User: What surface does this 74-residue minibinder cover on its target, a DUF4259 domain-containing protein from Streptomycetaceae?

Target: MGTWDIGPFENDMAADFAYTLDETAPDKREGLVRATLSRTIQARDYLESPECAEAVAAAALIAAQCPGGEPISTSYGPEEALPAFADDLRPLAVEALDRVAAEKSELAELWDETPSGPTWRQSISRLRVVLAPESNPQEEALFDI

Starting binder: MSALAAAIMEEVRAFIDRIAERLAQLPRSFDRLGFFAAERRFRRLMKKYGLDADEYYEEFEEYFERRVEEARAQ

Here is the predicted structure of the unmutated complex.
């Protein structure tokens, strides 16, 4: 796969989350995304895999609207396009992804048990780069020249 | 069961089949995540078509459990 594949269940969760946003009143959609990310960031103890996957899904939907972002590929795609999200959701999404990839994260533990763990972590890092294009200059220095 | 409900449950079983095939390739520790993904889709389809998900929940859960066990046994 040459796409931004965030994992088989994560992709399905992202499509479902997008559909949920379509059913949500337009003036409440951004708040739902923000609440999902904030809940993840504020988790002080063990973060269970469904909540992790939902946070990755929310971050992927935001990343899809960024330069260099790709649409979420899934078997159950949404029926309507999502509205543009506020710019301040990008750093919030980065913080949530960092929490999902950290210790006490069930999703990270599940994938780390498999040979695909490094691939999954690379997918998370790709989302992070799209969301924060001014991140580590060493990893993106090749684009300066 | 109405014709609408039967058609929706057939769609539910189809995406459970795909999830179960994925779970069969993964450790059992993924089963809970797979169930969560399936339940989210199930409840959304029920809501979309005006059906009470709780009325069909036992059928959904039994099919998921059976189908995953079948997939892992192969």
């Amino acid at each position: 796969m040459g796409t931004w594949d965030i994992g088989p269940f994560e992709n399905d969760m992202a499509a479902d989350f997008a559909y949920t946003l379509d059913e949500t009143a337009p003036d409440k959609r951004e708040g739902l995304v923000r609440a999902t990310l904030s809940r993840t960031i504020q988790a002080r103890d063990y973060l269970e895999s469904p909540e992790c996957a939902e946070a990755v899904a929310a971050a992927a939907l935001i990343a899809a609207q960024c330069p260099g972002g790709e649409p979420i590929s899934t078997s159950y795609g949404p029926e309507e396009a999502l509205p543009a999200f506020a710019d301040d959701l990008r750093p919030l999404a980065v913080e949530a992804l960092d929490r999902v990839a950290a210790e006490k994260s069930e999703l990270a533990e599940l994938w780390d048990e498999t040979p695909s763990g490094p691939t999954w972590r690379q997918s998370i890092s790709r989302l992070r780069v799209v969301l924060a294009p001014e991140s580590n200059p060493q990893e993106e220095a090749l684009f300066d020249i | 069961m109405s014709a609408l409900a039967a058609a929706i449950m057939e769609e539910v079983r189809a995406f459970i089949d795909r999830i179960a095939e994925r779970l069969a390739q993964l450790p059992r520790s993924f089963d809970r995540l797979g169930f969560f993904a399936a339940e989210r889709r199930f409840r959304r389809l029920m809501k979309k078509y005006g059906l009470d998900a709780d009325e069909y929940y036992e059928e959904f859960e039994e099919y998921f459990e059976r189908r995953v066990e079948e997939a892992r046994a192969q």

Expert: It covers a hydrophobic patch, including the target's Phe9, Met13, Leu110 and Trp111, bordered by acidic residues. The binder's first helix and the following loop lie against Phe9, while its second helix crosses the patch and pairs arginines with the target's Asp16, Glu48, Glu54 and Glu106. All structures and outcomes here are computed, and none is measured in an experiment.

User: Call the best design so far the template, and build each mutant on it. What does L23G do? The binder's Leu23, in the first helix, rests against target Phe9.

Expert: The mutant underperforms in silico. Gly23 makes no lasting target contact, although binder Ile19 and Leu33 pick some up. Glycine probably costs both hydrophobic cover and helix stability.

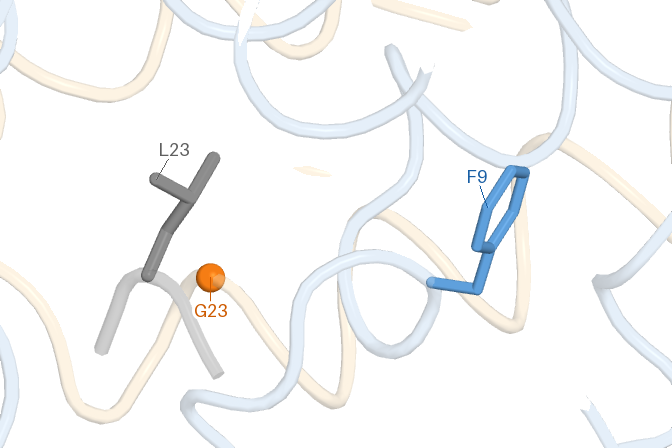
L23G is shown beside target Phe9, with the old side chain gray, the new residue orange and the target blue. Only one of the repeated predictions is pictured each time, with dashes for its possible hydrogen bonds; the text counts only contacts that most of the models share.

User: What about A37S? Ala37, in the binder's second helix, just grazes target Met13.

Expert: This swap is favored by the calculation and joins the template. Ser37 lightly brushes the target's Phe9, Asp12 and Met13. A hydroxyl may suit this partly polar spot, but such faint contacts do not establish the reason.

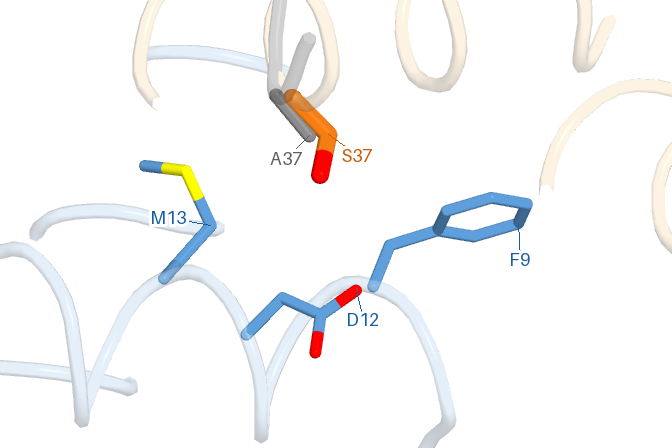
A37S is shown with target Phe9, Asp12 and Met13.

User: Ser29, early in the binder's second helix, hydrogen-bonds to target Glu113. How does S29M fare?

Expert: It is predicted to impair binding severely. Met29 lies against the target's Leu110 and Glu113 without the hydrogen bond, which suggests that nonpolar contact cannot replace that polar link.

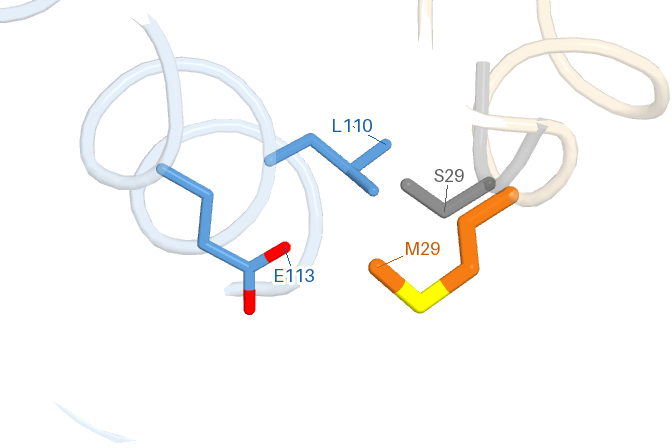
S29M is shown with target Leu110 and Glu113.

User: Next door, binder Phe30 contacts the target's Phe9, Leu110, Trp111 and Thr114. What happens with F30V?

Expert: The calculation strongly disfavors it. No reliable bound arrangement emerges, so new contacts cannot be assigned. Valine is probably too short to span the patch that the ring covers.

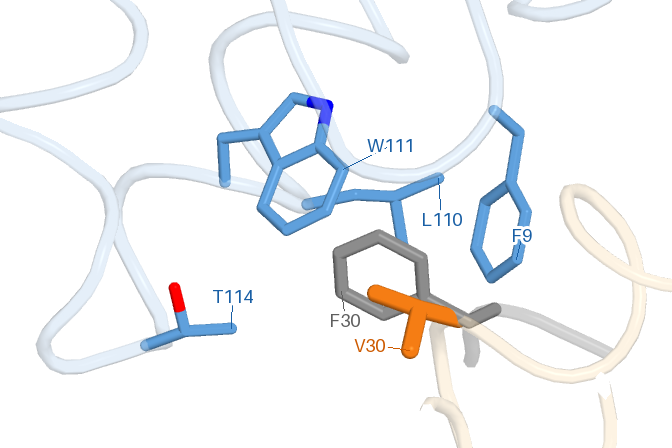
F30V is shown with target Phe9, Leu110, Trp111 and Thr114.

User: And L26K? Leu26 sits in the binder's loop, against target Phe9.

Expert: This mutant underperforms badly in silico, and its position on the target becomes uncertain. A likely cause is the cost of putting a charge into a hydrophobic contact.

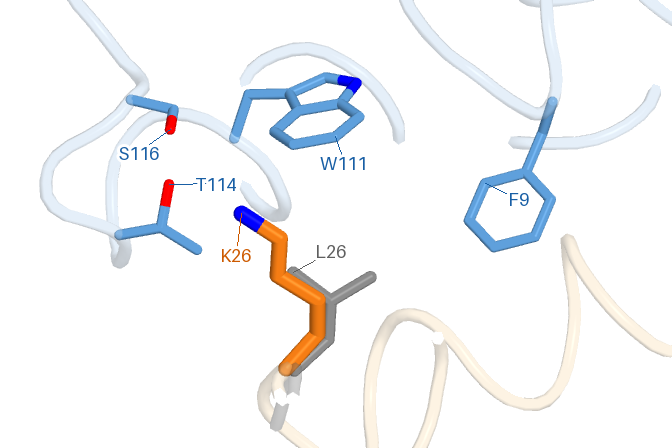
L26K is laid onto the template's pose, with target Phe9, Trp111, Thr114 and Ser116.

User: Gly34, in the binder's second helix, has only marginal contact with target Phe9. What does G34L do?

Expert: It is predicted to impair binding greatly. The binder cannot be placed with confidence, perhaps because the helix runs too close to the target here to admit a leucine.

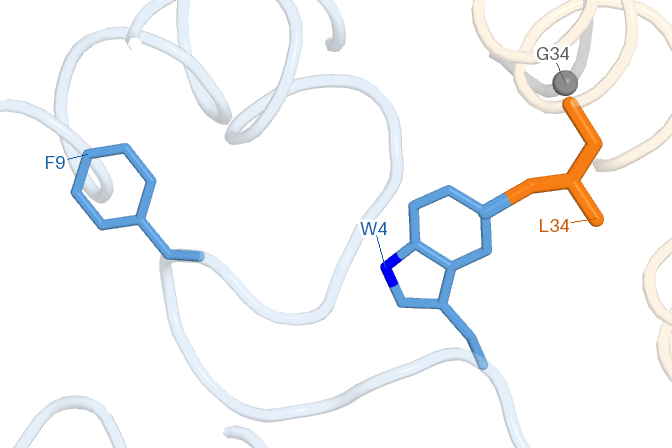
G34L is shown with target Trp4 and Phe9.

User: How about S29H, replacing the binder serine that bonds to target Glu113?

Expert: It is heavily disfavored by the calculation. His29 touches target Leu110 but makes no bond to Glu113. As with methionine, losing that link is a plausible cause.

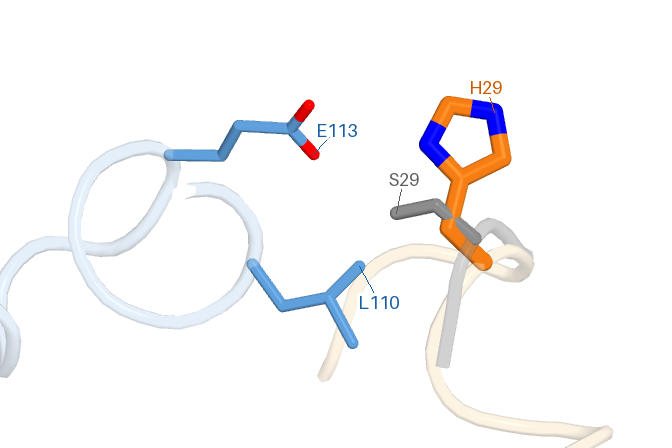
S29H is shown with target Leu110 and Glu113.

User: What if L23F puts a ring where binder Leu23 meets target Phe9?

Expert: That is predicted to impair binding. Phe23 still meets Phe9, but binder Arg22 loses its contact with that ring. Together with the glycine mutant, this suggests that leucine's size suits the space.

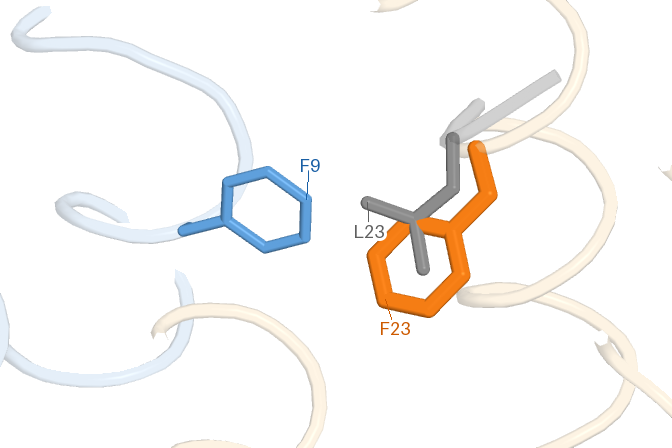
L23F is shown with target Phe9.

User: Ile19, in the template's first helix, only skims target Phe9. What comes of I19V?

Expert: The prediction is essentially unchanged, and the template keeps isoleucine. Val19 skims Phe9 too, so the missing methyl group seems to matter little. New contacts from binder Phe15 to target Asp12 and binder Arg41 to target Asp16 bring no clear gain.

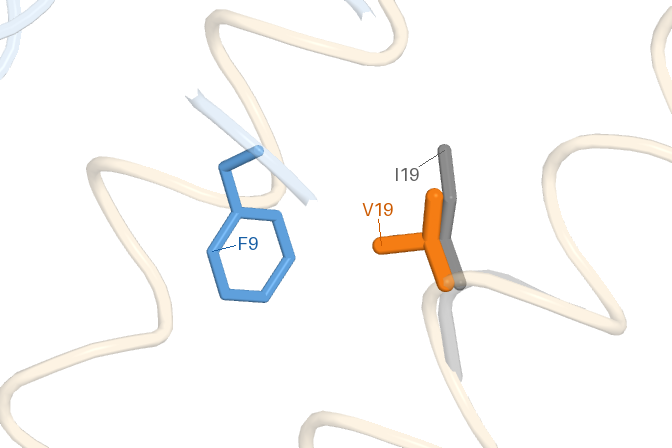
I19V is shown with target Phe9.

User: Leu33, in the binder's second helix, lies against the target's Phe9 and Ser49. How does L33Y fare?

Expert: The mutant outperforms the template in silico and replaces it, carrying A37S+L33Y. The binder shifts, and Tyr33 contacts the target's Trp4, Met13, Ser49, Leu107 and Leu110. Binder Arg22 and Leu23 leave Phe9, and Arg22 gives up its salt bridge to target Asp12. Both now meet Trp4, as does binder Ile19. The larger ring probably fills the patch better, though the shift may also contribute.

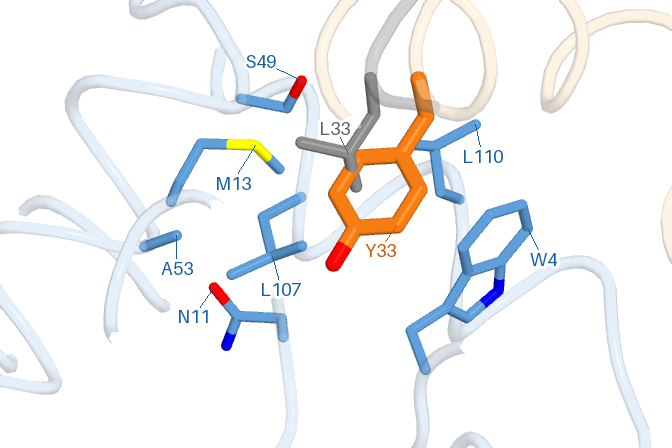
L33Y is shown with target Trp4, Asn11, Met13, Ser49, Ala53, Leu107 and Leu110.

User: Binder Leu26 now rests on target Trp4. What does L26H do?

Expert: The calculation disfavors it. His26 makes only glancing contact with the target's Trp4, Trp111 and Thr114, and binder Ser37 loses its close fit against target Trp4 and Asp12. As with lysine, a more polar residue seems a poor substitute.

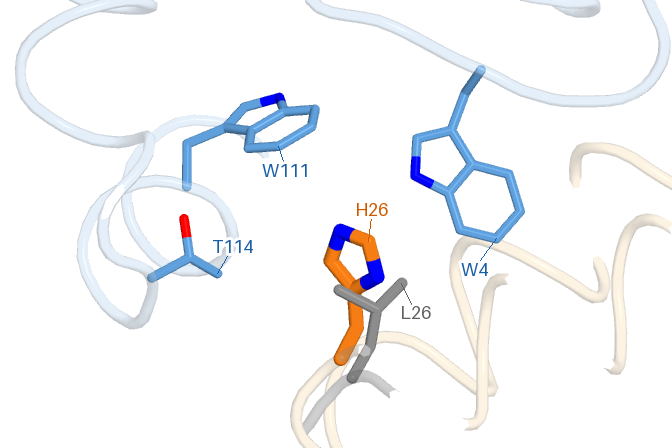
L26H is shown with target Trp4, Trp111 and Thr114.

User: And F36E? Phe36, in the binder's second helix, sits against target Pro50.

Expert: It underperforms by a wide margin in silico. Glu36 still reaches Pro50 but lies near target Glu48, so charge repulsion probably compounds the loss of the ring.

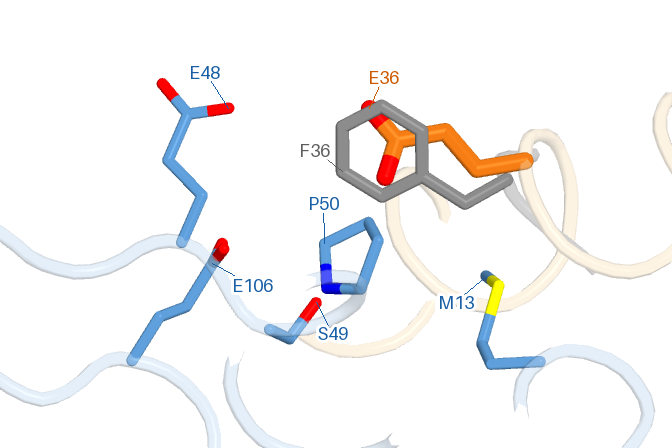
F36E is shown with target Met13, Glu48, Ser49, Pro50 and Glu106.

User: Binder Ser37 now fits against the target's Trp4 and Asp12 and hydrogen-bonds to the latter. What happens on reverting it with S37A?

Expert: The reversion is predicted to impair binding sharply. Ala37 contacts target Met13 instead, and binder Arg41 loses its hydrogen bond to the backbone of target Met1. The hydroxyl appears to help anchor the shifted pose.

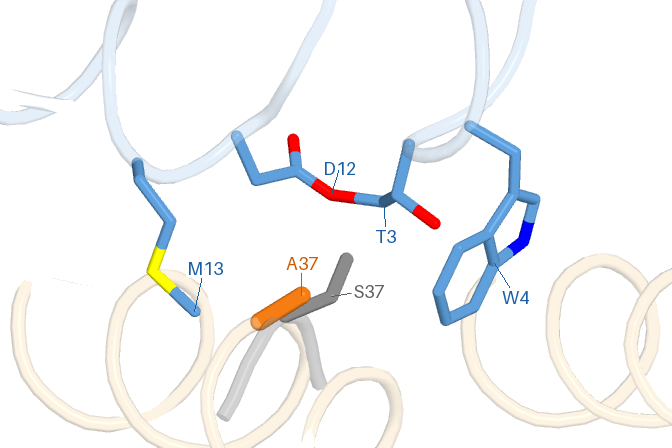
S37A is shown with target Thr3, Trp4, Asp12 and Met13.

User: What about S37R, at that same serine beside target Trp4 and Asp12?

Expert: It is strongly disfavored by the calculation. Arg37 forms salt bridges with the target's Asp5 and Asp12, but binder Ile19, Arg22 and Arg41 lose contacts with target Trp4, Thr3 and Met1, respectively. Its bulk may disturb the fit against the target's N-terminus.

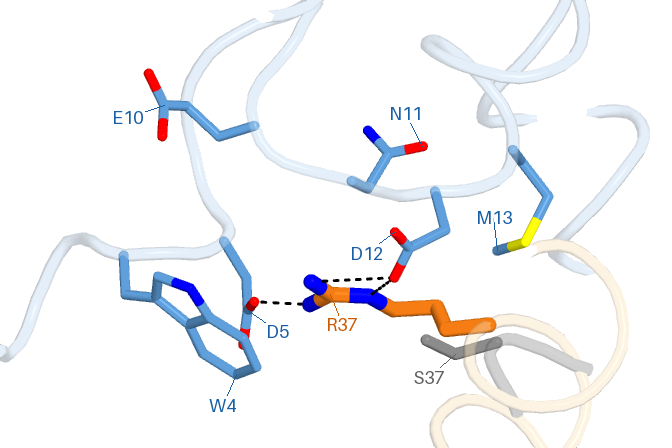
S37R is shown with target Trp4, Asp5, Glu10, Asn11, Asp12 and Met13.

User: Binder Ser29 still hydrogen-bonds to target Glu113. How does S29R do?

Expert: It comes out about level in silico, so the template keeps serine. Arg29 forms salt bridges with the target's Glu109 and Glu113 and a hydrogen bond to its Tyr46. Keeping a polar link to Glu113 may be what separates arginine from methionine and histidine, though those swaps are on an earlier template.

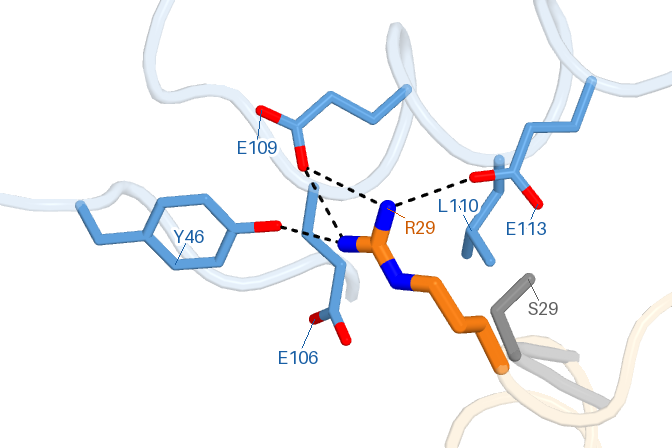
S29R is shown with target Tyr46, Glu106, Glu109, Leu110 and Glu113.

User: What does L23P do, with binder Leu23 now against target Trp4?

Expert: It is predicted to impair binding drastically, and no dependable pose results. Proline probably distorts the first helix as well as removing leucine's contact.

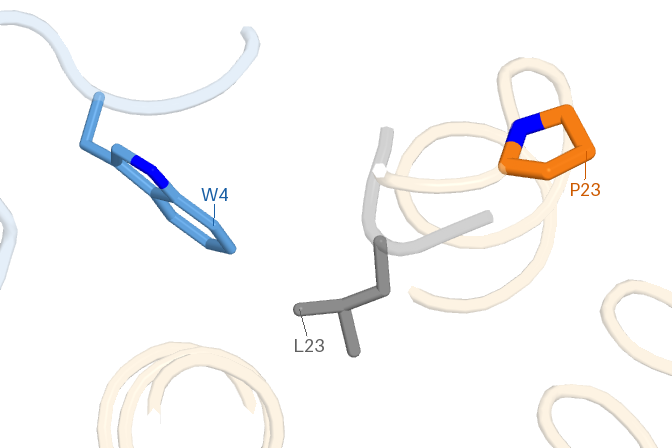
L23P is laid onto the template's pose, with target Trp4.

User: Pro27, in the binder's loop, lightly touches the target's Glu113 and Thr114. What about P27E?

Expert: The mutant greatly underperforms in silico. Its placement is too uncertain for contacts to explain why. Glutamate might repel Glu113, and the loop may depend on proline's rigidity.

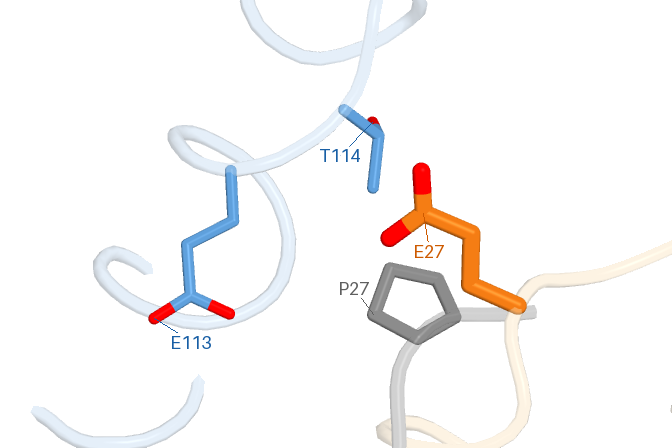
P27E is shown with target Glu113 and Thr114.

User: Which design is best overall?

Expert: It is A37S+L33Y, which far outperforms the starting binder in silico and has a confidently predicted interface.

Final binder: MSALAAAIMEEVRAFIDRIAERLAQLPRSFDRYGFFSAERRFRRLMKKYGLDADEYYEEFEEYFERRVEEARAQ

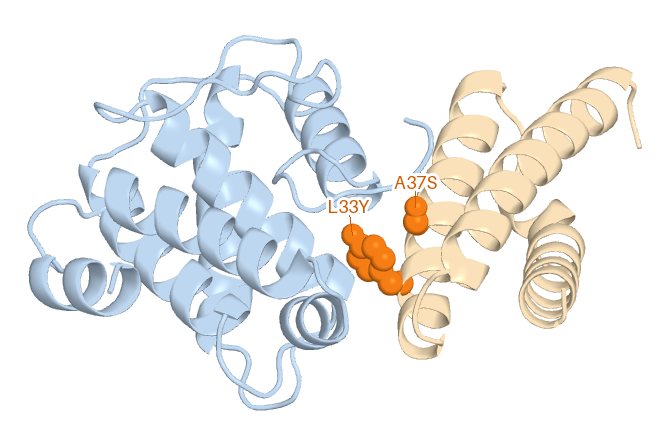
The whole final complex is shown with the target pale blue, the binder pale orange and binder Tyr33 and Ser37 as orange spheres.

User: What does this target want from a binder?

Expert: The predictions favor an aromatic center on the binder's second helix: Phe30 against the target's Leu110 and Trp111, Tyr33 reaching its Trp4, Met13 and Leu107, and Phe36 on its Pro50. They also favor leucines at binder positions 23 and 26, covering target Trp4.

Around that center, they favor a small hydrogen-bonding serine at binder position 37 for target Asp12, and serine or arginine at 29 for target Glu113. The binder's Arg32, Arg40, Arg41, Arg44 and Lys47 form modelled salt bridges with the acidic rim, though no swap tests them.

The predictions argue against acidic side chains near target Glu48 or Glu113, polar replacements for binder Leu26, shrinking binder Phe30, added bulk at binder positions 34 and 37, and glycine, proline or phenylalanine at 23.